The target is a HAD family hydrolase from Desulfurella.

Target sequence: MEIEIFGMGSVSFKRIILDFNGTLAVSGVLKEGIKNILEKLSKEFEIHVVTGDTFSSAKEQLKDLDVKTVIAPLINQTAFKLDYAKSIGLSNLVAIGNGKNDSLMLKHAHLGICVIGQEGASIEAIQNSDIVVCDIISALELFVYPKRLVATLRT

Starting minibinder sequence: NDLAGEPPIPEAKFEEFQDLYNDFFEAGLKLAYEAQRLFGPDSAIAKETVRRVREGQQRAAKALFRANRLREPQ

This is the structural model for those sequences.
Amino acid sequence: MEIEIFGMGSVSFKRIILDFNGTLAVSGVLKEGIKNILEKLSKEFEIHVVTGDTFSSAKEQLKDLDVKTVIAPLINQTAFKLDYAKSIGLSNLVAIGNGKNDSLMLKHAHLGICVIGQEGASIEAIQNSDIVVCDIISALELFVYPKRLVATLRT
Amino acid sequence: NDLAGEPPIPEAKFEEFQDLYNDFFEAGLKLAYEAQRLFGPDSAIAKETVRRVREGQQRAAKALFRANRLREPQ
């Protein structure tokens, strides 16, 4: 996706990284509508889903989608998420999360989006983000309807 | 960058490596959980097992990150 944003110039997004638990899923189960929108986005974006101790369940629920799943350790997830994001390339990366352990990847991604859903969001995640959205579907729809993204970021 | 001059990794080989990485992490988590269940979370054996699993996962993650940086452009 390449778009023009007044005040930022020409920007390009190629990759999206997001957490499974707390962002895409509730109690280990994908939220309604997630599969459909990820399927649409996977045609234009390289999508990475980070999972913890629910890896087998997350992999099964995402098996029919063109997404890359990666298992994270239980400890030091903040550093792991940042280092993984660096390894795939920060320059065209969108990061989406809500927790304190997302805060560094949100800060260093090209675009950081904090989702304040039913589980809430950490203050650190909010402060390190470029955009705050109250729903994960609305956050993902910014990349389906890029005029929404332009309107949010322009000066 | 100590990866300068390294040949790029084809996407298919990287995907196979990432699958093996995910299998390694999952096996380590199972071992750590089962050691805690079998011996108690405060036991010396369970604590040592968790520590060693964490150390192995950290090293494997570094290998994955290096492989990602060598992945052929998409």
């Amino acid at each position: 996706m390449e778009i023009e944003i007044f005040g930022m110039g020409s920007v390009s997004f190629k990759r999206i990284i997001l957490d499974f638990n707390g962002t895409l899923a509730v109690s280990g189960v994908l939220k309604e509508g997630i599969k459909n929108i990820l399927e649409k986005l996977s045609k234009e974006f390289e999508i990475h889903v980070v999972t913890g101790d629910t890896f087998s369940s997350a992999k099964e629920q995402l098996k029919d989608l063109d997404v890359k799943t990666v298992i994270a350790p239980l400890i030091n997830q903040t550093a792991f998420k940042l280092d993984y994001a660096k390894s795939i390339g920060l320059s065209n990366l969108v990061a989406i999360g809500n927790g304190k352990n997302d805060s560094l990847m949100l800060k260093h991604a090209h675009l950081g989006i904090c989702v304040i859903g039913q589980e809430g969001a950490s203050i650190e995640a909010i402060q390190n983000s470029d955009i705050v959205v109250c729903d994960i579907i609305s956050a993902l729809e910014l990349f389906v309807y890029p005029k929404r993204l332009v309107a949010t970021l322009r000066t | 960058n100590d990866l300068a001059g390294e040949p790029p990794i084809p996407e298919a080989k990287f995907e196979e490596f990432q699958d093996l990485y995910n299998d390694f992490f999952e096996a380590g988590l199972k071992l750590a959980y089962e050691a805690q269940r079998l011996f108690g979370p405060d036991s010396a054996i369970a604590k040592e097992t968790v520590r060693r699993v964490r150390e192995g996962q950290q090293r494997a993650a570094k290998a994955l990150f290096r492989a990602n940086r060598l992945r052929e452009p998409q």

All structures and effects on binding described here are computed estimates, presumably reasonable but not measured.

## Step 1: E26L

The first replacement puts leucine in place of Glu26, which lies in the binder's first helix and hydrogen-bonds to target Ser56. Against the incumbent, here the starting design, the E26L variant loses heavily on predicted affinity. It cannot be placed on the target with confidence. Leucine removes both charge and hydrogen-bonding capacity, which may be needed beside this target loop.

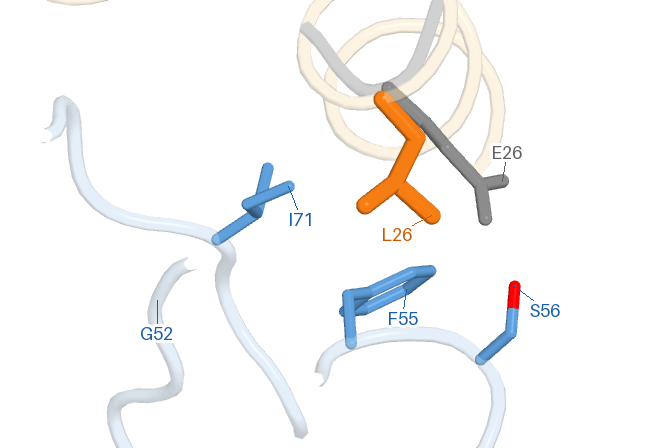
E26L laid onto the incumbent's pose, with the old side chain gray, the new one orange, and target Gly52, Phe55, Ser56 and Ile71 blue. Each close-up shows one of several predicted models, with close polar atoms joined by dashes; the text counts only contacts that most of the models share.

## Step 2: Y33E

Tyr33, further along the first helix, only grazes target Asp53 and is changed to glutamate. For Y33E, predicted binding persists essentially unchanged, and the incumbent stays. The glutamate finds no stable partner, suggesting that this position lies outside the working interface.

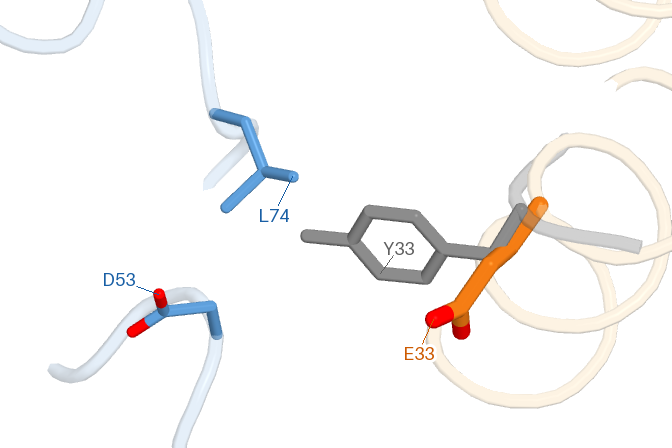
Y33E beside target Asp53 and Leu74.

## Step 3: R71K

Lysine replaces Arg71, a binder loop residue that forms a salt bridge with target Glu46 and lies near the like charge of target Lys68. The takeaway for R71K is that modelled binding deteriorates. No reliable bound arrangement emerges. Since the positive charge is preserved, arginine's reach or its broad guanidinium group probably matters here.

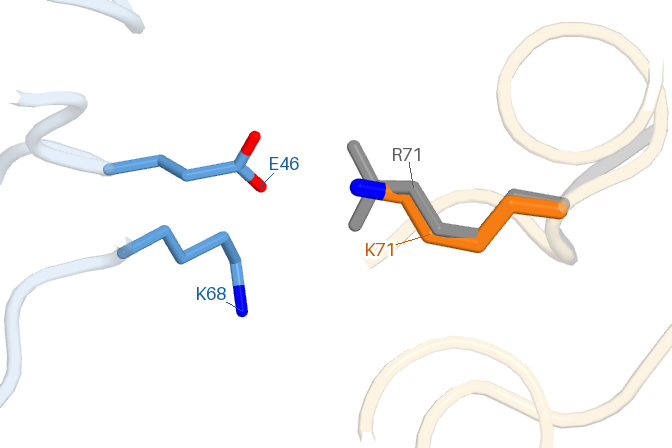
R71K with target Glu46 and Lys68.

## Step 4: Q58L

In the binder's second helix, Gln58 makes marginal contact with target Asn76 and is exchanged for leucine. Against the incumbent, the Q58L variant loses on computed affinity. Its placement is uncertain, and so slight an original contact does little to explain the loss.

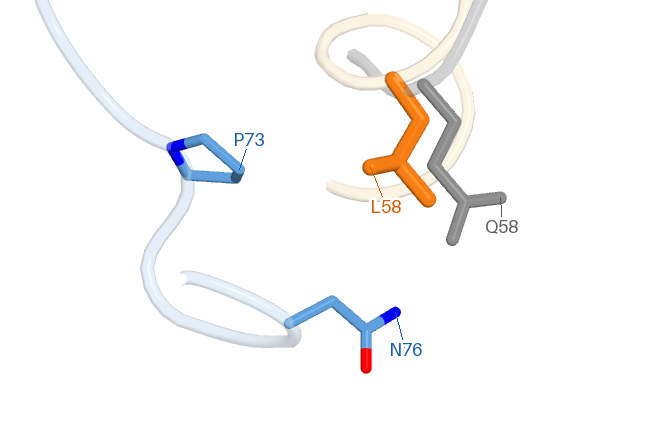
Q58L near target Pro73 and Asn76.

## Step 5: E26K

This step returns to binder Glu26, the hydrogen-bond partner of target Ser56, and substitutes lysine. With E26K, predicted binding deteriorates sharply relative to the incumbent, and the complex is poorly defined. Both a neutral and a positive side chain have now fared badly, which suggests a preference for an acidic residue.

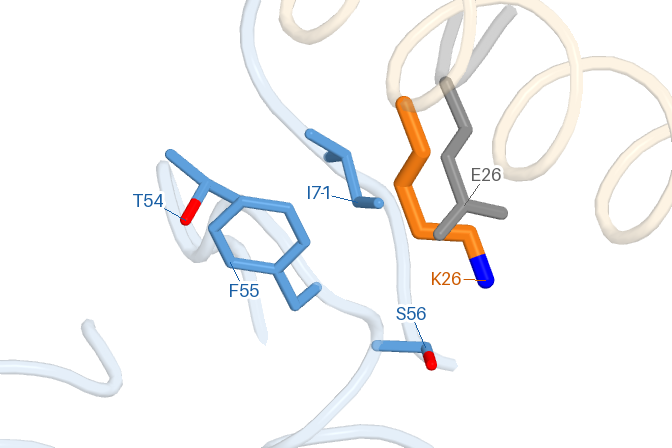
E26K with target Thr54, Phe55, Ser56 and Ile71.

## Step 6: F65Y

Phe65 of the second helix rests against target Phe80, Asp83, Tyr84 and Ser87, and tyrosine adds a single hydroxyl to its ring. The result for F65Y is a large fall in expected binding. The variant has no dependable position on the target. A plausible reading is that the ring fits the target helix too closely to accommodate an extra polar group.

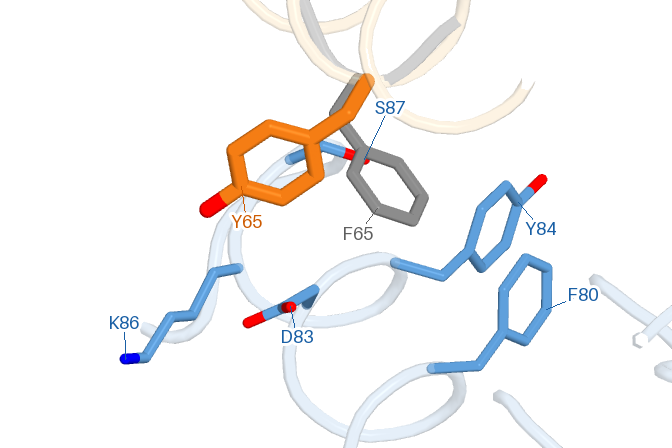
F65Y superimposed on the incumbent's pose, with target Phe80, Asp83, Tyr84, Lys86 and Ser87.

## Step 7: L29N

Asparagine replaces Leu29, a first-helix residue lying against target Ile71 and Leu74. The L29N variant wins on predicted affinity and becomes the incumbent.

Asn29 hydrogen-bonds to the backbone of target Ala72 and Leu74 and touches Pro73 and Leu74. Elsewhere, binder Phe25 gains contact with target Phe80 and binder Glu26 with target Ile71, while binder Tyr21 loses its hydrogen bond to the Ile71 backbone. Loops often leave backbone groups unpaired, so a compact amide may suit this one better than a hydrocarbon does.

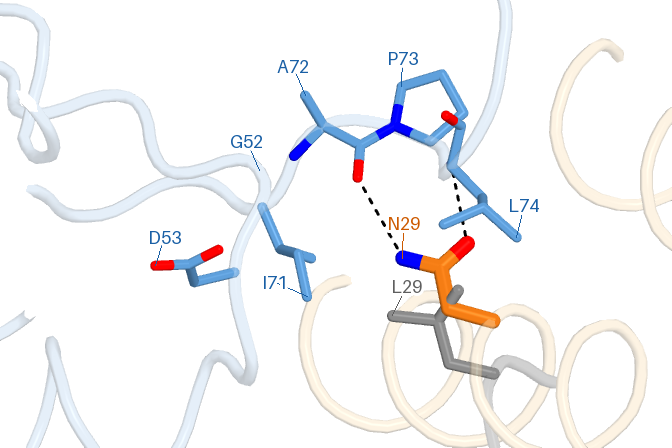
L29N among target Gly52, Asp53, Ile71, Ala72, Pro73 and Leu74.

## Step 8: N68V

With L29N carried forward, valine is tried at Asn68 in the second helix, which hydrogen-bonds to target Ser87 and contacts both Ser87 and Ile88. For N68V, computed binding deteriorates relative to the incumbent. Valine still touches both residues but cannot form the hydrogen bond, the likely source of the loss. Binder Phe14 also meets target Lys68, while binder Phe25 parts from target Phe80.

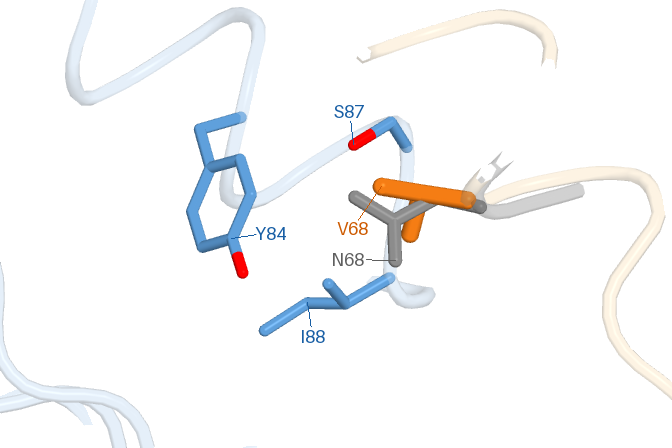
N68V beside target Tyr84, Ser87 and Ile88.

## Step 9: Q36F

Gln36 in the first helix just brushes target Leu74 and is changed to phenylalanine. The takeaway for Q36F is that predicted binding holds steady, so the incumbent is retained. The ring makes no lasting contact, and it presumably sits too far out for its added hydrophobic surface to count.

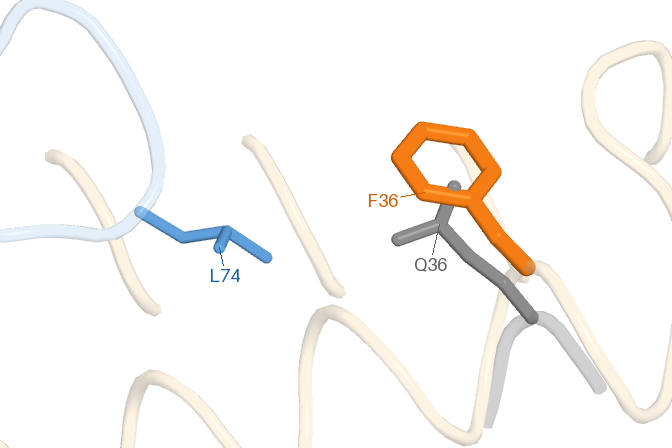
Q36F with target Leu74.

## Step 10: F65H

Histidine now takes the place of binder Phe65, the ring seated on target Phe80, Asp83, Tyr84 and Ser87. Against the incumbent, the F65H variant loses by a wide margin on modelled affinity. Its contacts cannot be assigned reliably. Histidine is smaller than phenylalanine and tyrosine is larger, but both are more polar, so the site appears to call for a nonpolar ring.

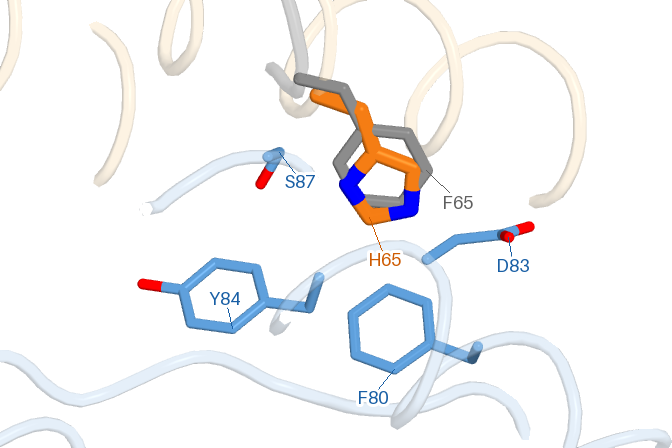
F65H with target Phe80, Asp83, Tyr84 and Ser87.

## Step 11: N22S

Serine replaces Asn22 of the first helix, which hydrogen-bonds to the backbone of target Thr69 and Ile71 and lies against Val70 and Ile71. With N22S, predicted binding deteriorates greatly, and no trustworthy complex is obtained. An amide can donate and accept hydrogen bonds along a strand edge, whereas the shorter serine probably cannot span the same backbone groups.

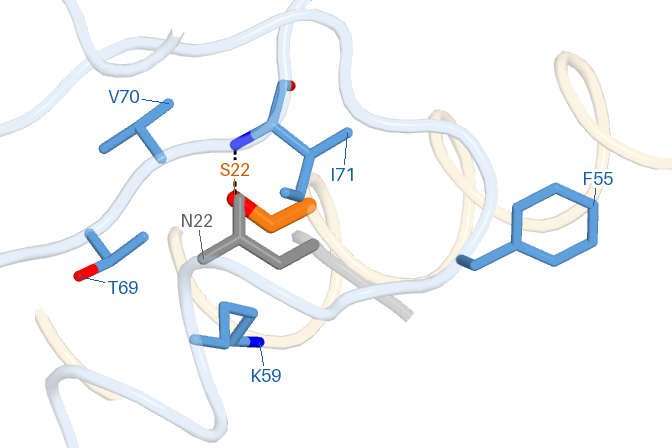
N22S near target Phe55, Lys59, Thr69, Val70 and Ile71.

## Step 12: E26D

Binder Glu26, which now touches target Ile71 as well as bonding to Ser56, is shortened to aspartate. The result for E26D is that expected binding holds steady, and glutamate is kept.

Asp26 lies against target Phe55 and Ile71 without the Ser56 bond. Binder Phe25 loses target Phe80, and binder Asn29 loses its contact with target Pro73 and its bond to the Leu74 backbone. Set beside leucine and lysine, both tested before L29N, this suggests that the carboxylate matters more than the particular hydrogen bond.

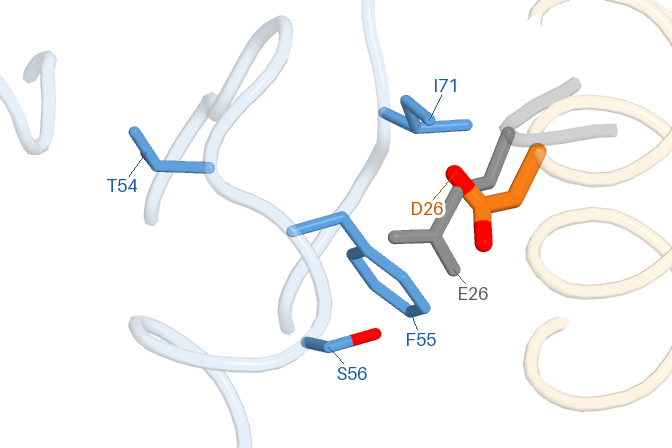
E26D with target Thr54, Phe55, Ser56 and Ile71.

## Step 13: Y21F

Phenylalanine replaces first-helix Tyr21, which in the incumbent only skims target Val70, Ile71 and Phe80. The Y21F variant ties on predicted affinity and is not carried forward. Phe21 has no persistent contact; binder Asp19 gains a salt bridge with target Lys59, and binder Glu26 leaves target Ile71. The hydroxyl seems dispensable in this background.

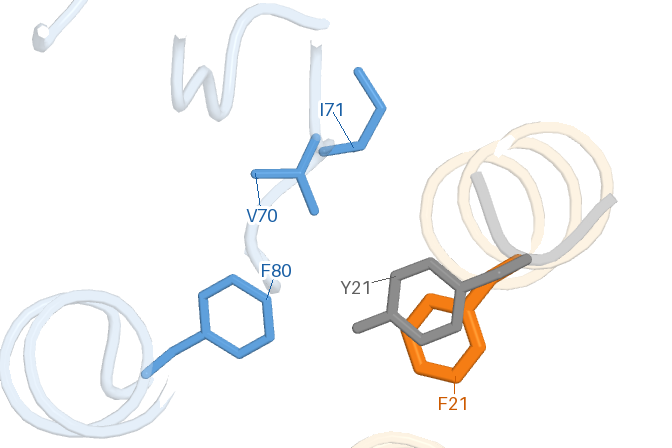
Y21F beside target Val70, Ile71 and Phe80.

## Step 14: N29M

Binder Asn29, bonded to the backbone of target Ala72 and Leu74 and touching Pro73 and Leu74, is exchanged for methionine. For N29M, modelled binding deteriorates severely relative to the incumbent. The bound geometry is unresolved. Like the original leucine, methionine is bulkier and less polar than asparagine, which supports a preference for a small polar residue here.

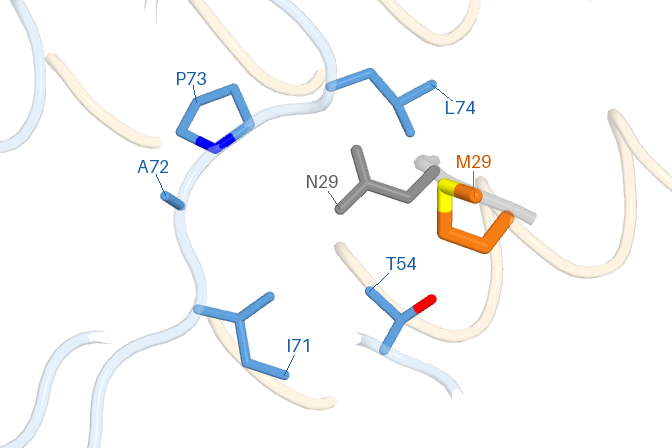
N29M among target Thr54, Ile71, Ala72, Pro73 and Leu74.

## Step 15: Q18L

Leucine replaces Gln18, a first-helix residue that hydrogen-bonds to target Tyr84. The takeaway for Q18L is that predicted binding improves greatly, and the variant becomes the incumbent, carrying L29N with it.

Leu18 gives up the hydrogen bond and settles against target Lys68, as does binder Phe14, although binder Glu15 comes near the like charge of target Asp66. Lysine has a long hydrocarbon stem, and covering it may be worth more than a hydrogen bond for which water competes. Leucine's tendency to form helices may also help.

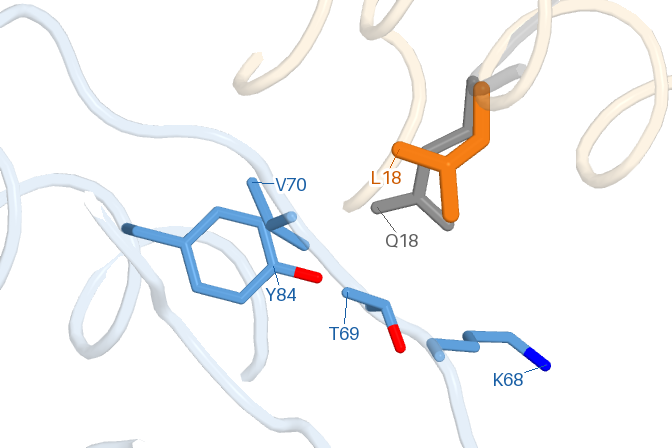
Q18L with target Lys68, Thr69, Val70 and Tyr84.

## Step 16: F25M

Phe25 in the first helix contacts target Ile71, Ala72, Pro73 and Phe80, and is changed to methionine. Against the incumbent, the F25M variant wins on computed affinity and takes its place.

Met25 retains only Ile71 and Pro73. Binder Gln57 gains a hydrogen bond to the backbone of target Leu74, while binder Asn29 loses its backbone bonds and its contact with target Pro73. The contacts alone do not explain the gain, though a flexible side chain may let the helices settle differently against the loop.

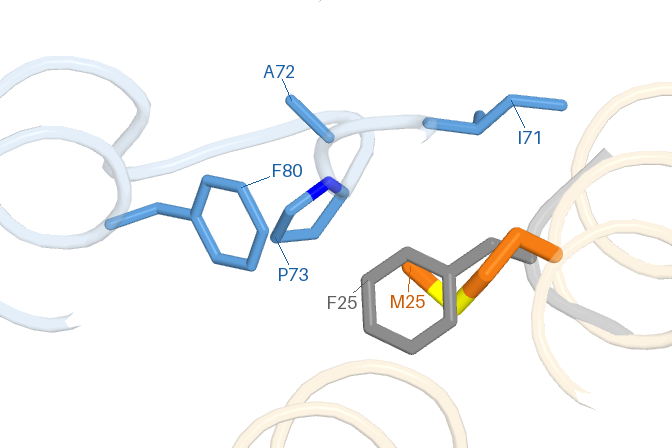
F25M beside target Ile71, Ala72, Pro73 and Phe80.

## Step 17: M25Q

Glutamine, similar in length but polar, replaces binder Met25 where it meets target Ile71 and Pro73. With M25Q, predicted binding remains about the same, and methionine stays.

Gln25 touches only Ile71. Binder Leu18 gains contact with target Val70, binder Asn29 bonds to the backbone of target Thr54, and binder Glu15 is no longer close to target Asp66. A slender, flexible shape may therefore matter more here than hydrophobicity.

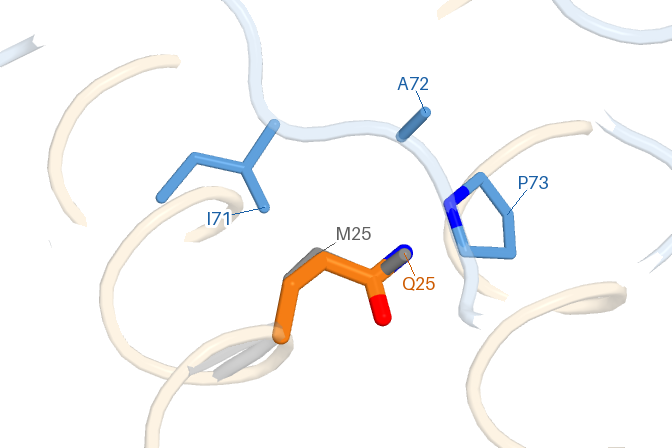
M25Q with target Ile71, Ala72 and Pro73.

## The final design and the target's preferences

The best design of the series combines Q18L, F25M and L29N. Its interface is modelled with confidence, and it is predicted to bind far better than the start.

Final sequence: NDLAGEPPIPEAKFEEFLDLYNDFMEAGNKLAYEAQRLFGPDSAIAKETVRRVREGQQRAAKALFRANRLREPQ

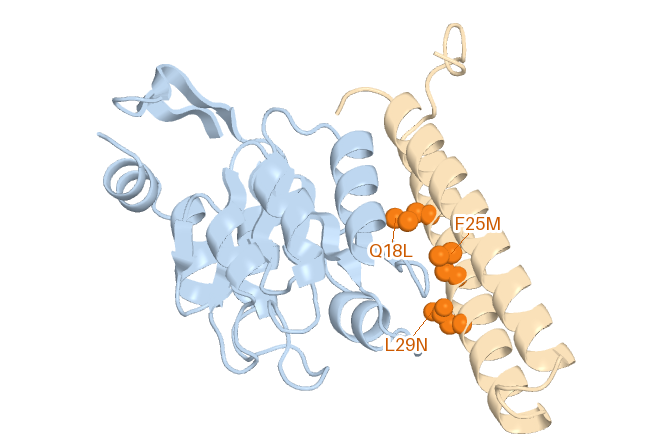
The final complex, with the target pale blue, the binder pale orange, and the side chains that differ from the start as orange spheres.

The predictions favor a first helix that mixes nonpolar and polar side chains along the target strand and loop from Lys68 to Leu74. Binder position 18 does much better with leucine against target Lys68 than with glutamine, and position 22 needs an asparagine to pair with the strand backbone. Position 25 prefers flexible methionine or glutamine to phenylalanine, and position 26 an acidic residue of either length. Position 29 favors asparagine, although in the final design it rests against target Thr54 and Leu74 without its earlier backbone bonds, so those bonds may not be its whole value.

From the rest of the binder, the predictions favor Phe65 on the target helix around Phe80 and Tyr84, Asn68 bonded to target Ser87, and Arg71 paired with target Glu46. Glutamine is also preferred to leucine at binder position 58, for unclear reasons. The replacements tried at positions 21, 33 and 36 make little difference.

The binder changes most costly to predicted affinity, and so the first to avoid, are a more polar ring at 65, serine at 22, leucine or lysine at 26, and methionine at 29.